# Side-chain and backbone recognition of a TrmB family regulator by a minibinder

A surface that mixes hydrophobic side chains, charged groups and β-strands poses a chemical problem: a binder must bury the nonpolar patches while compensating the polar groups it strips of water. An 80-residue minibinder faced such a site on a TrmB family transcriptional regulator from Archaeoglobales. All structures and binding effects described here were computed, not measured in a laboratory.

Target sequence: MIDKLKKLGLSEYEAKVYVSLVGIGKATAREVHEVSGVPRARVYDVLNRLTSKGFVDVEEGEPKRFKPVEPRKVIEKLKLELIKAADDCIIELESLRMSKQKDFSPALVIRGEWNILEKIRDAIFEAEEEILIISANSELILSLHDDLRELKKRVVCVLLQVDDSLKKKLPNVEFRELVEKDEVAESYLKGIVVDGVRVRMGAFFIFDSRKSIAVIDEGEDVLDWSFPFQ

Starting binder and first lead: MKRKRYLPIVDPFGFDELSPEQQADFPLAVYLDGLERFNPKAYEEMVKKVPEERLRRVEKLLEELEKEGRYQVEFFEEEL

Here is the predicted structure of the unmutated complex.
Amino acid sequence: MIDKLKKLGLSEYEAKVYVSLVGIGKATAREVHEVSGVPRARVYDVLNRLTSKGFVDVEEGEPKRFKPVEPRKVIEKLKLELIKAADDCIIELESLRMSKQKDFSPALVIRGEWNILEKIRDAIFEAEEEILIISANSELILSLHDDLRELKKRVVCVLLQVDDSLKKKLPNVEFRELVEKDEVAESYLKGIVVDGVRVRMGAFFIFDSRKSIAVIDEGEDVLDWSFPFQ
Amino acid sequence: MKRKRYLPIVDPFGFDELSPEQQADFPLAVYLDGLERFNPKAYEEMVKKVPEERLRRVEKLLEELEKEGRYQVEFFEEEL
Repeated sequence: MIDKLKKLGLSEYEAKVYVSLVGIGKATAREVHEVSGVPRARVYDVLNRLTSKGFVDVEEGEPKRFKPVEPRKVIEKLKLELIKAADDCIIELESLRMSKQKDFSPALVIRGEWNILEKIRDAIFEAEEEILIISANSELILSLHDDLRELKKRVVCVLLQVDDSLKKKLPNVEFRELVEKDEVAESYLKGIVVDGVRVRMGAFFIFDSRKSIAVIDEGEDVLDWSFPFQ
Repeated sequence: MKRKRYLPIVDPFGFDELSPEQQADFPLAVYLDGLERFNPKAYEEMVKKVPEERLRRVEKLLEELEKEGRYQVEFFEEEL
């Protein structure tokens, strides 16, 4: 139920509050907190957001009471808003294609590197047993120094080349060099140059044998695979 | 133009349940999937460097994992 409402555009808290209200009928913010499990500090703000969206009605009083708008009406409104958003996206994407073809400036840089690092750091923190890393990018591994250096979980890092300075900075990490018998792996870690752009797998992470993150890097052509990602 | 992408794969993947050969193939499978979607020229060039038998093995591995719901892919473009 909650996941379906989230796909239609509600936040997790909004979905939990709305479902709880449908089950209760009319309720105070305290009653919604108790049934929905949404934190008391957040529940009133969530109710106000649902009210402003037209999904909840407020009855004035001390305390205020909240009533859900009929589910059919709420779902139909969410459907129409989703359809409109999709239609608007089609128009904007088609417009963007025409604009992008006329502008070859470096200013067409697509969103920033720090978002990938944050997701990697979160996954490192969440891992419980083992992290396997395959990379040609010792600079990326060093940028994760604080996240890796004192972990009690097993960390294995396979690199094209391991130097002693890296081992000294991360003594708890088991470093291995890529074995020559896998020339394909060497190729995608070093990368290939296409139209003056080096494309490679910057890193591949496996967490607890269950979750993977792959970083695919594209940069200006350099003869040395170790160029920085800036 | 600089871009960085990553592909989180969530439950119920079973990397440790894969054979050693499949474990070696899996990073390549993920890489080729990403290239095919977002840099077809790089895909074509990378495929030339992969022995045909290994390429077929990689494609079959990914197809089977998808059918079993063990391969889920989210692509992100990163702005620099």

Below, residues numbered up to 80 belong to the binder, and those above 100 to the target.

## 1. G14Y, F26I and P27Q

Binder residues F26 and P27 rested against target F204, while G14 grazed S209. Next to the current lead, this variant was predicted to bind far worse.

Q27 reached I134 and hydrogen-bonded to Y188, but I26 only brushed F204 and Y14 found no stable partner. The binder shifted, and F15 lost its backbone hydrogen bond to S209. Uncovering F204 and loosening this loop probably outweighed the gains.

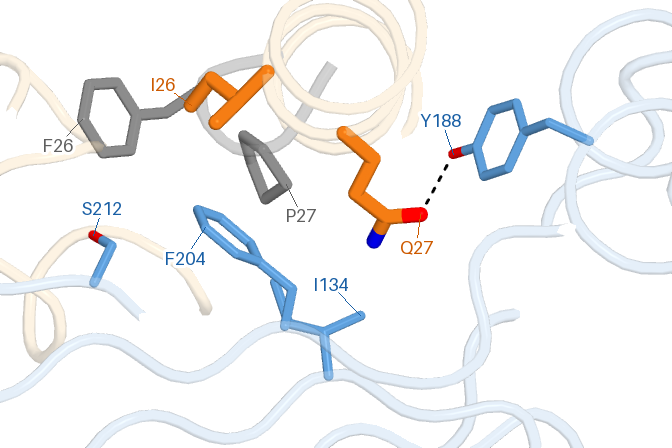
P27Q and F26I near target I134, Y188 and F204, with old side chains gray, new ones orange and target residues blue. Dashes in these pictures mark polar contacts in a single prediction; the text counts only contacts that most of the models share.

## 2. K4R and Q72E

K4, in the first strand, lightly touched I216 and D217; Q72, in the second, had no stable contact. The predicted affinity conferred by the pair exceeded that of the current lead, and both were kept.

R4 formed a backbone hydrogen bond with E218, D11 settled against K211, and E72 remained unengaged. Better strand pairing may have helped, although neither mutation was tested alone.

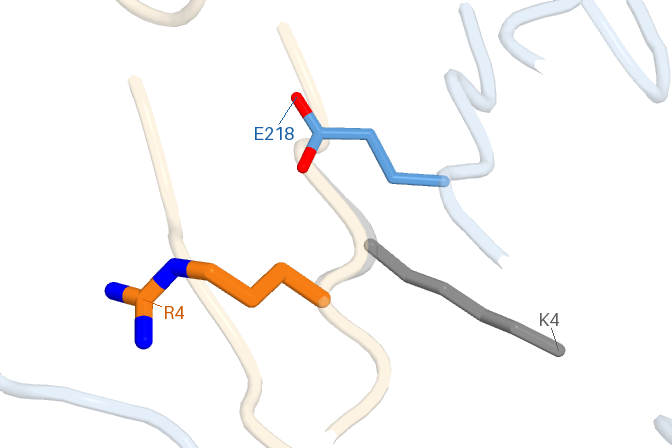
K4R beside target E218, with the old binder overlaid on the new pose.

## 3. V10N and A42M

V10 paired its backbone with S212, and A42, in the second helix, lay against V199. These mutations were expected to weaken binding.

M42 additionally reached I192 and V194, but N10 lost the backbone bond. Asparagine favors strands less than valine does, which may have loosened the pairing.

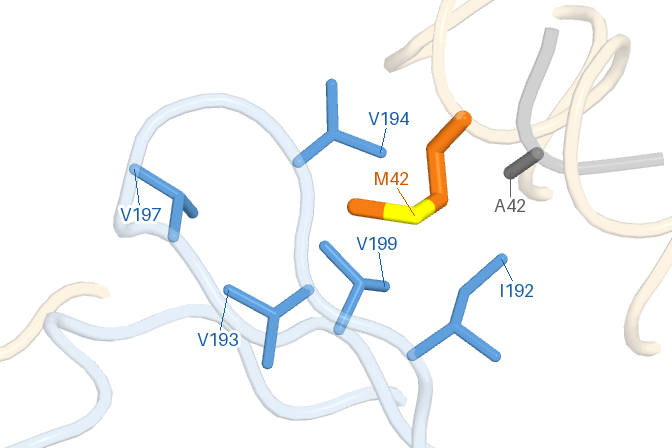
A42M among target I192, V194 and V199.

## 4. D16N, P27A and Y43T

D16 contacted S209, P27 contacted F204, and Y43 had no lasting partner on the target. With these mutations, the binder ended up binding far worse in the prediction.

N16 and A27 kept the same partners, while D11 left K211. The contacts did not explain so large a loss.

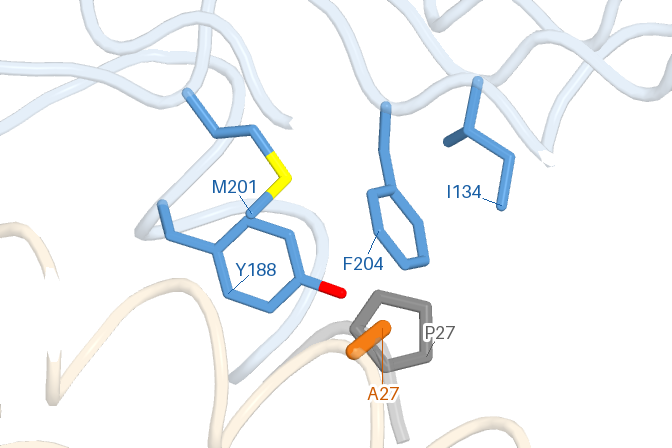
P27A near target I134, Y188, M201 and F204.

## 5. F13W, Y31D and E45R

Y31, in the first helix, nestled among Y188, R200, M201 and I216 and hydrogen-bonded to the V199 backbone. F13 lay along R210 to S212, its backbone bonded to R210, and E45 touched V194. The variant was modelled as a far worse binder than the current lead.

D31 retained only Y188 and M201, W13 scarcely reached R210, and R45 moved to I192. Placing a carboxylate in largely nonpolar surroundings was a likely cost.

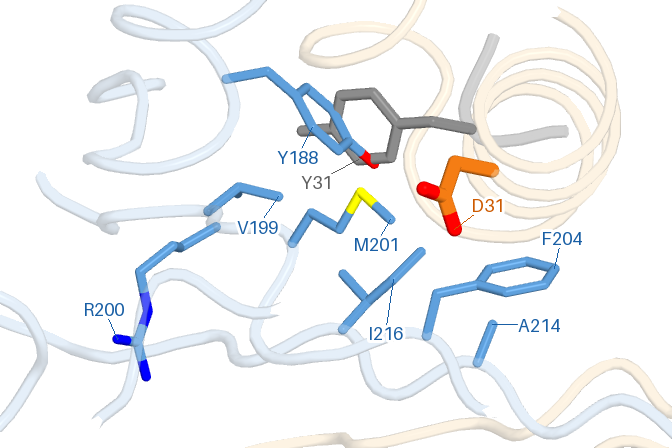
Y31D among target Y188, R200, M201 and I216.

## 6. I9N, A42P and F75M

I9 leaned on K211 and I213, and A42 on V199; F75 had no steady partner. Next to the current lead, this variant was predicted to bind far worse.

N9 and M75 made only glancing contacts, whereas P42 added I192 and V194. Lost hydrophobic packing at position 9 and a helix-disrupting proline were both plausible causes.

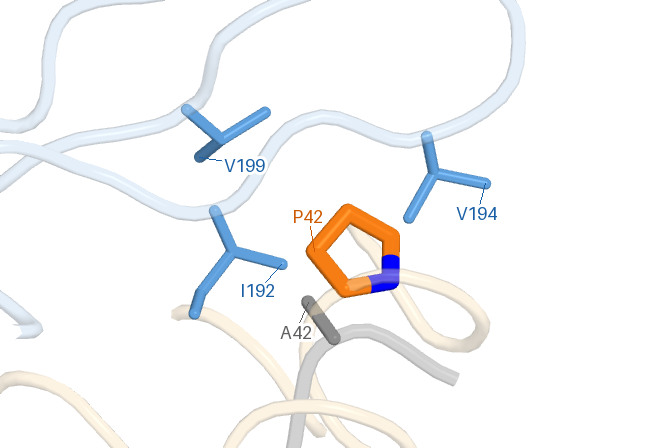
A42P beside target I192, V194 and V199.

## 7. D11H and K49R

D11 sat against K211, and K49 against I192. The computed affinity conferred by these mutations roughly equalled that of the current lead, which was retained.

H11 skimmed R210 and K211, and R49 still contacted I192, presumably because arginine, like lysine, has an aliphatic stem.

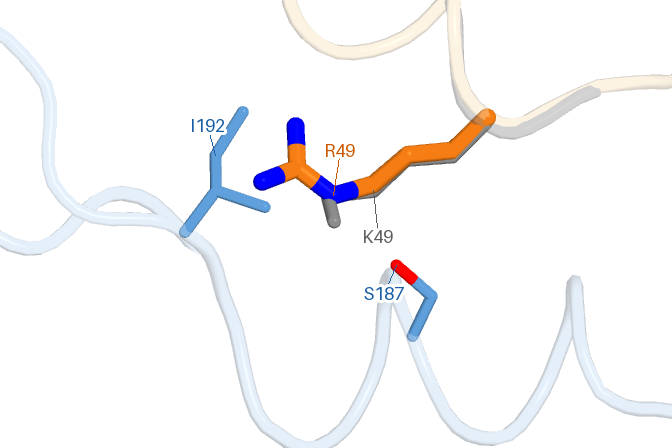
K49R near target S187 and I192, with the old binder overlaid on the new pose.

## 8. D16K, M46T and E78N

D16 touched S209, M46 in the second helix met Y188, and E78 met I116. The mutations were expected to weaken binding.

K16 gained a salt bridge to E130 and N78 kept I116, but T46 lost Y188 and the binder shifted. Threonine was probably too short to reach that ring.

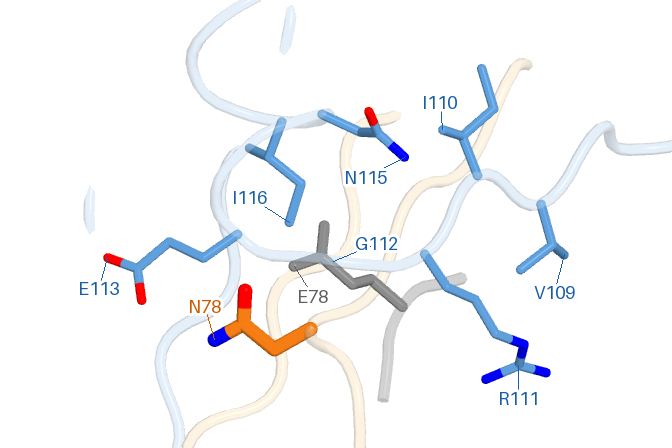
E78N near target R111, G112 and I116.

## 9. Y31M and L35Y

Y31 occupied its site among Y188, R200, M201 and I216, while L35, one turn away, grazed V199 and I216. As for this pair, the binder ended up with weaker predicted binding.

M31 held only Y188 and M201. Y35 contacted I216 and hydrogen-bonded to the V199 and R200 backbones, but apparently could not substitute for a ring at position 31.

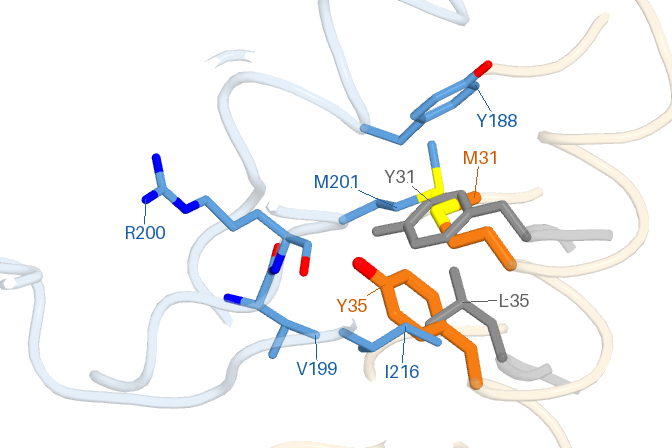
Y31M and L35Y among target Y188, V199, R200, M201 and I216.

## 10. K41Y and M46R

K41 formed a salt bridge with D195, and M46 rested on Y188. The variant was computed to be a far worse binder than the current lead.

It could not be placed reliably on the target, so its contacts were unknown. Removing an ion pair and adding charge at a hydrophobic contact could each have contributed.

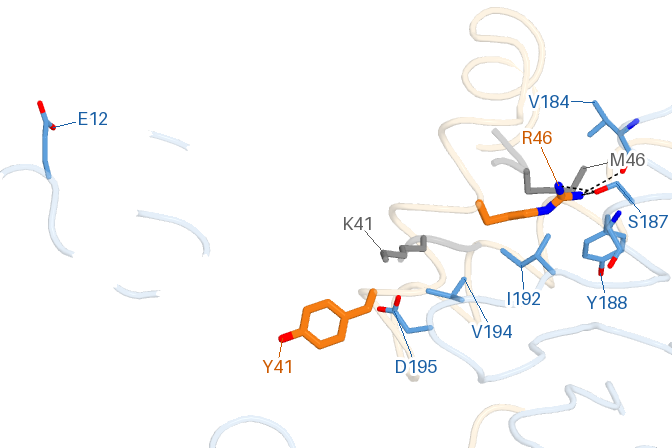
M46R and K41Y with target Y188, I192, V194 and D195.

## 11. P12N, E36N and E77I

Loop residue P12 brushed R210, E36 had no stable contact, and E77 paired its backbone with I110. Next to the current lead, this variant was predicted to bind better, and all three mutations were carried forward.

N12 made a backbone hydrogen bond with R210. I77 kept I110, added a backbone bond to G112 and lay against V109. Removing proline may have freed the loop to pair, while isoleucine suited both a strand and a nonpolar neighbor.

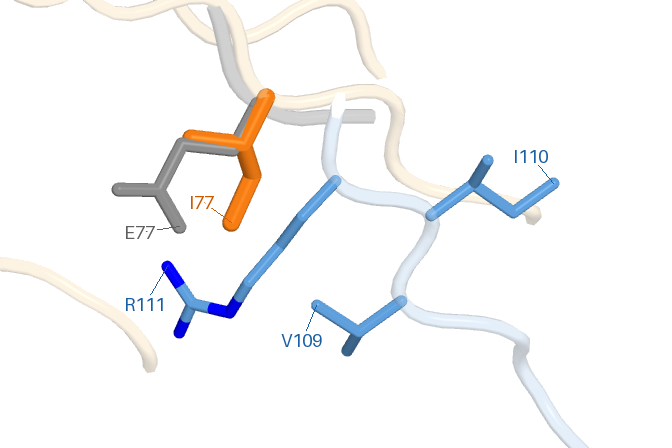
E77I beside target V109, I110 and R111, with the old binder overlaid on the new pose.

## 12. D16L, E68T and E79R

D16 contacted S209, E79 grazed R111, and E68 was unengaged. The modelled affinity conferred by these mutations trailed that of the current lead.

Neither L16 nor T68 held the target. The binder shifted, and R79 formed a salt bridge with E218 while R4 lost both its salt bridge and its backbone bond there, probably a poor exchange.

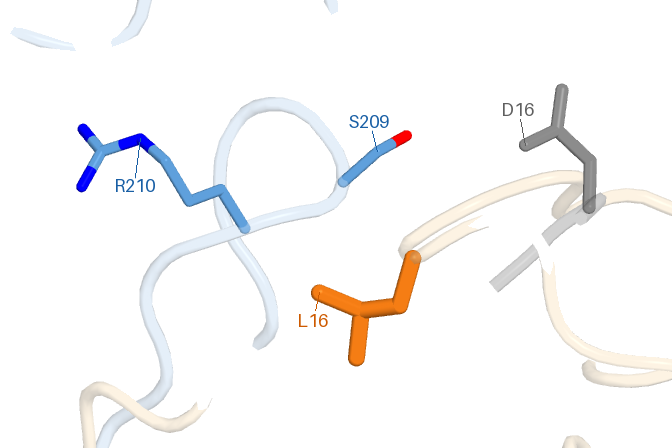
D16L near target S209 and R210, with the old binder overlaid on the new pose.

## 13. Y31E and K49H

Y31 still spanned Y188, R200, M201 and I216, and K49 lay on I192. The pair was expected to weaken binding.

E31 lost R200 and the bond to V199, and H49 made only faint contacts. Like the aspartate and methionine designs, this suggested a preference for tyrosine's broad ring.

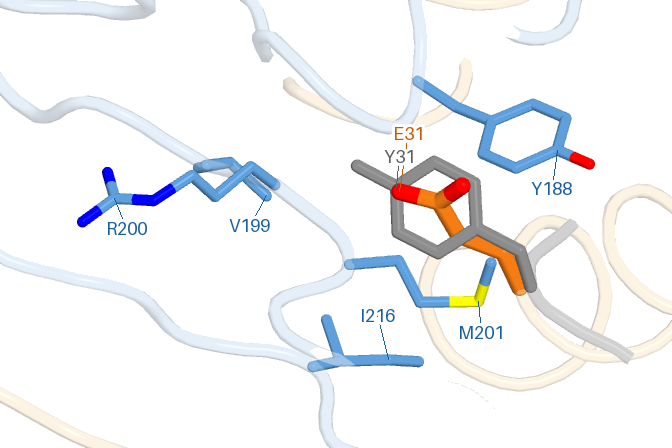
Y31E among target Y188, R200, M201 and I216.

## 14. K2R and E72L

K2 lightly touched E218, and E72 had no steady partner. With these mutations, the binder ended up binding worse in the model.

R2 made no lasting contact, and L72 paired its backbone with S212 in a shifted complex. R4 again lost its hold on E218, a possible source of the decline.

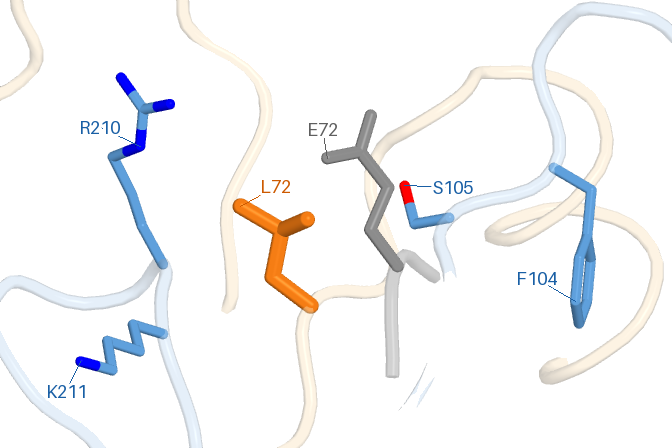
E72L near target F104, S105, R210 and K211.

## 15. P8V, D11H and L80V

P8 paired its backbone with A214 and also touched I216; D11 by now only grazed R210 and K211, and L80 was unengaged. The variant was predicted to be a better binder than the current lead and replaced it.

V8 kept the backbone bond, H11 rested on K211, and V80 stayed free. F76 and I77 engaged L108, although R4 lost its salt bridge and Y31 its bond to V199. Valine may have regularized the first strand, but its share was not isolated.

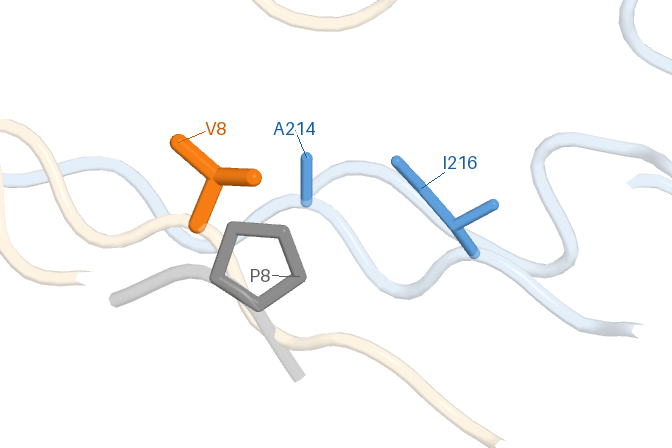
P8V beside target A214 and I216.

## 16. I9V, K49E and E79Y

I9 contacted K211 and I213, K49 touched I192, and E79 formed a salt bridge with R111. Next to the current lead, this variant was predicted to bind about equally well, and it was not adopted.

V9 kept only K211, E49 made slight contacts, and Y79 had no stable partner. The lost interactions were perhaps dispensable, or offset by R5 meeting I116 and F76 meeting W114.

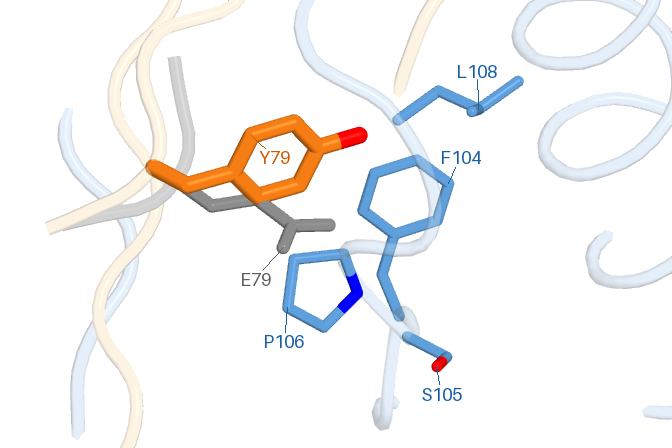
E79Y with target F104, S105, P106 and L108, with the old binder overlaid on the new pose.

## What the target asked of a binder

Design 15 was the best overall, with far better predicted binding than the start. It carried K4R, P8V, D11H, P12N, E36N, Q72E, E77I and L80V.

Final sequence: MKRRRYLVIVHNFGFDELSPEQQADFPLAVYLDGLNRFNPKAYEEMVKKVPEERLRRVEKLLEELEKEGRYEVEFFIEEV

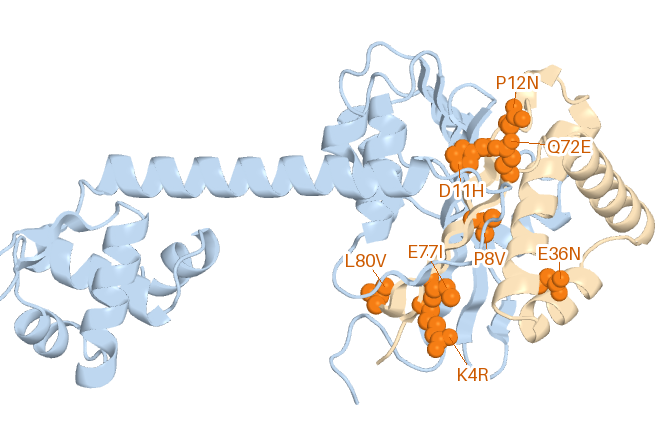
The final complex, with the target pale blue, the binder pale orange and side chains that differ from the start as orange spheres.

The predictions favored backbone pairing along two stretches. In the confidently modelled final interface, binder residues 4 to 15 followed the target from E218 back to S209, and residues 73 to 78 ran between S105 and W114. Strand-forming valine or isoleucine suited positions 8, 9, 10 and 77, alongside arginine at 4 and asparagine at 12.

The predictions also favored a hydrophobic helical face: F26 and P27 over target F204, tyrosine at 31 among Y188, M201 and I216, alanine at 42 against V199, and methionine at 46 on Y188. Basic residues at 41 and 54 complemented target D195 and D182.

Because mutations always came in groups, these preferences remained inferences. The changes to avoid appeared to be replacing Y31 or M46, placing asparagine at 9 or 10, enlarging A42, and gaining a salt bridge at the expense of backbone pairing.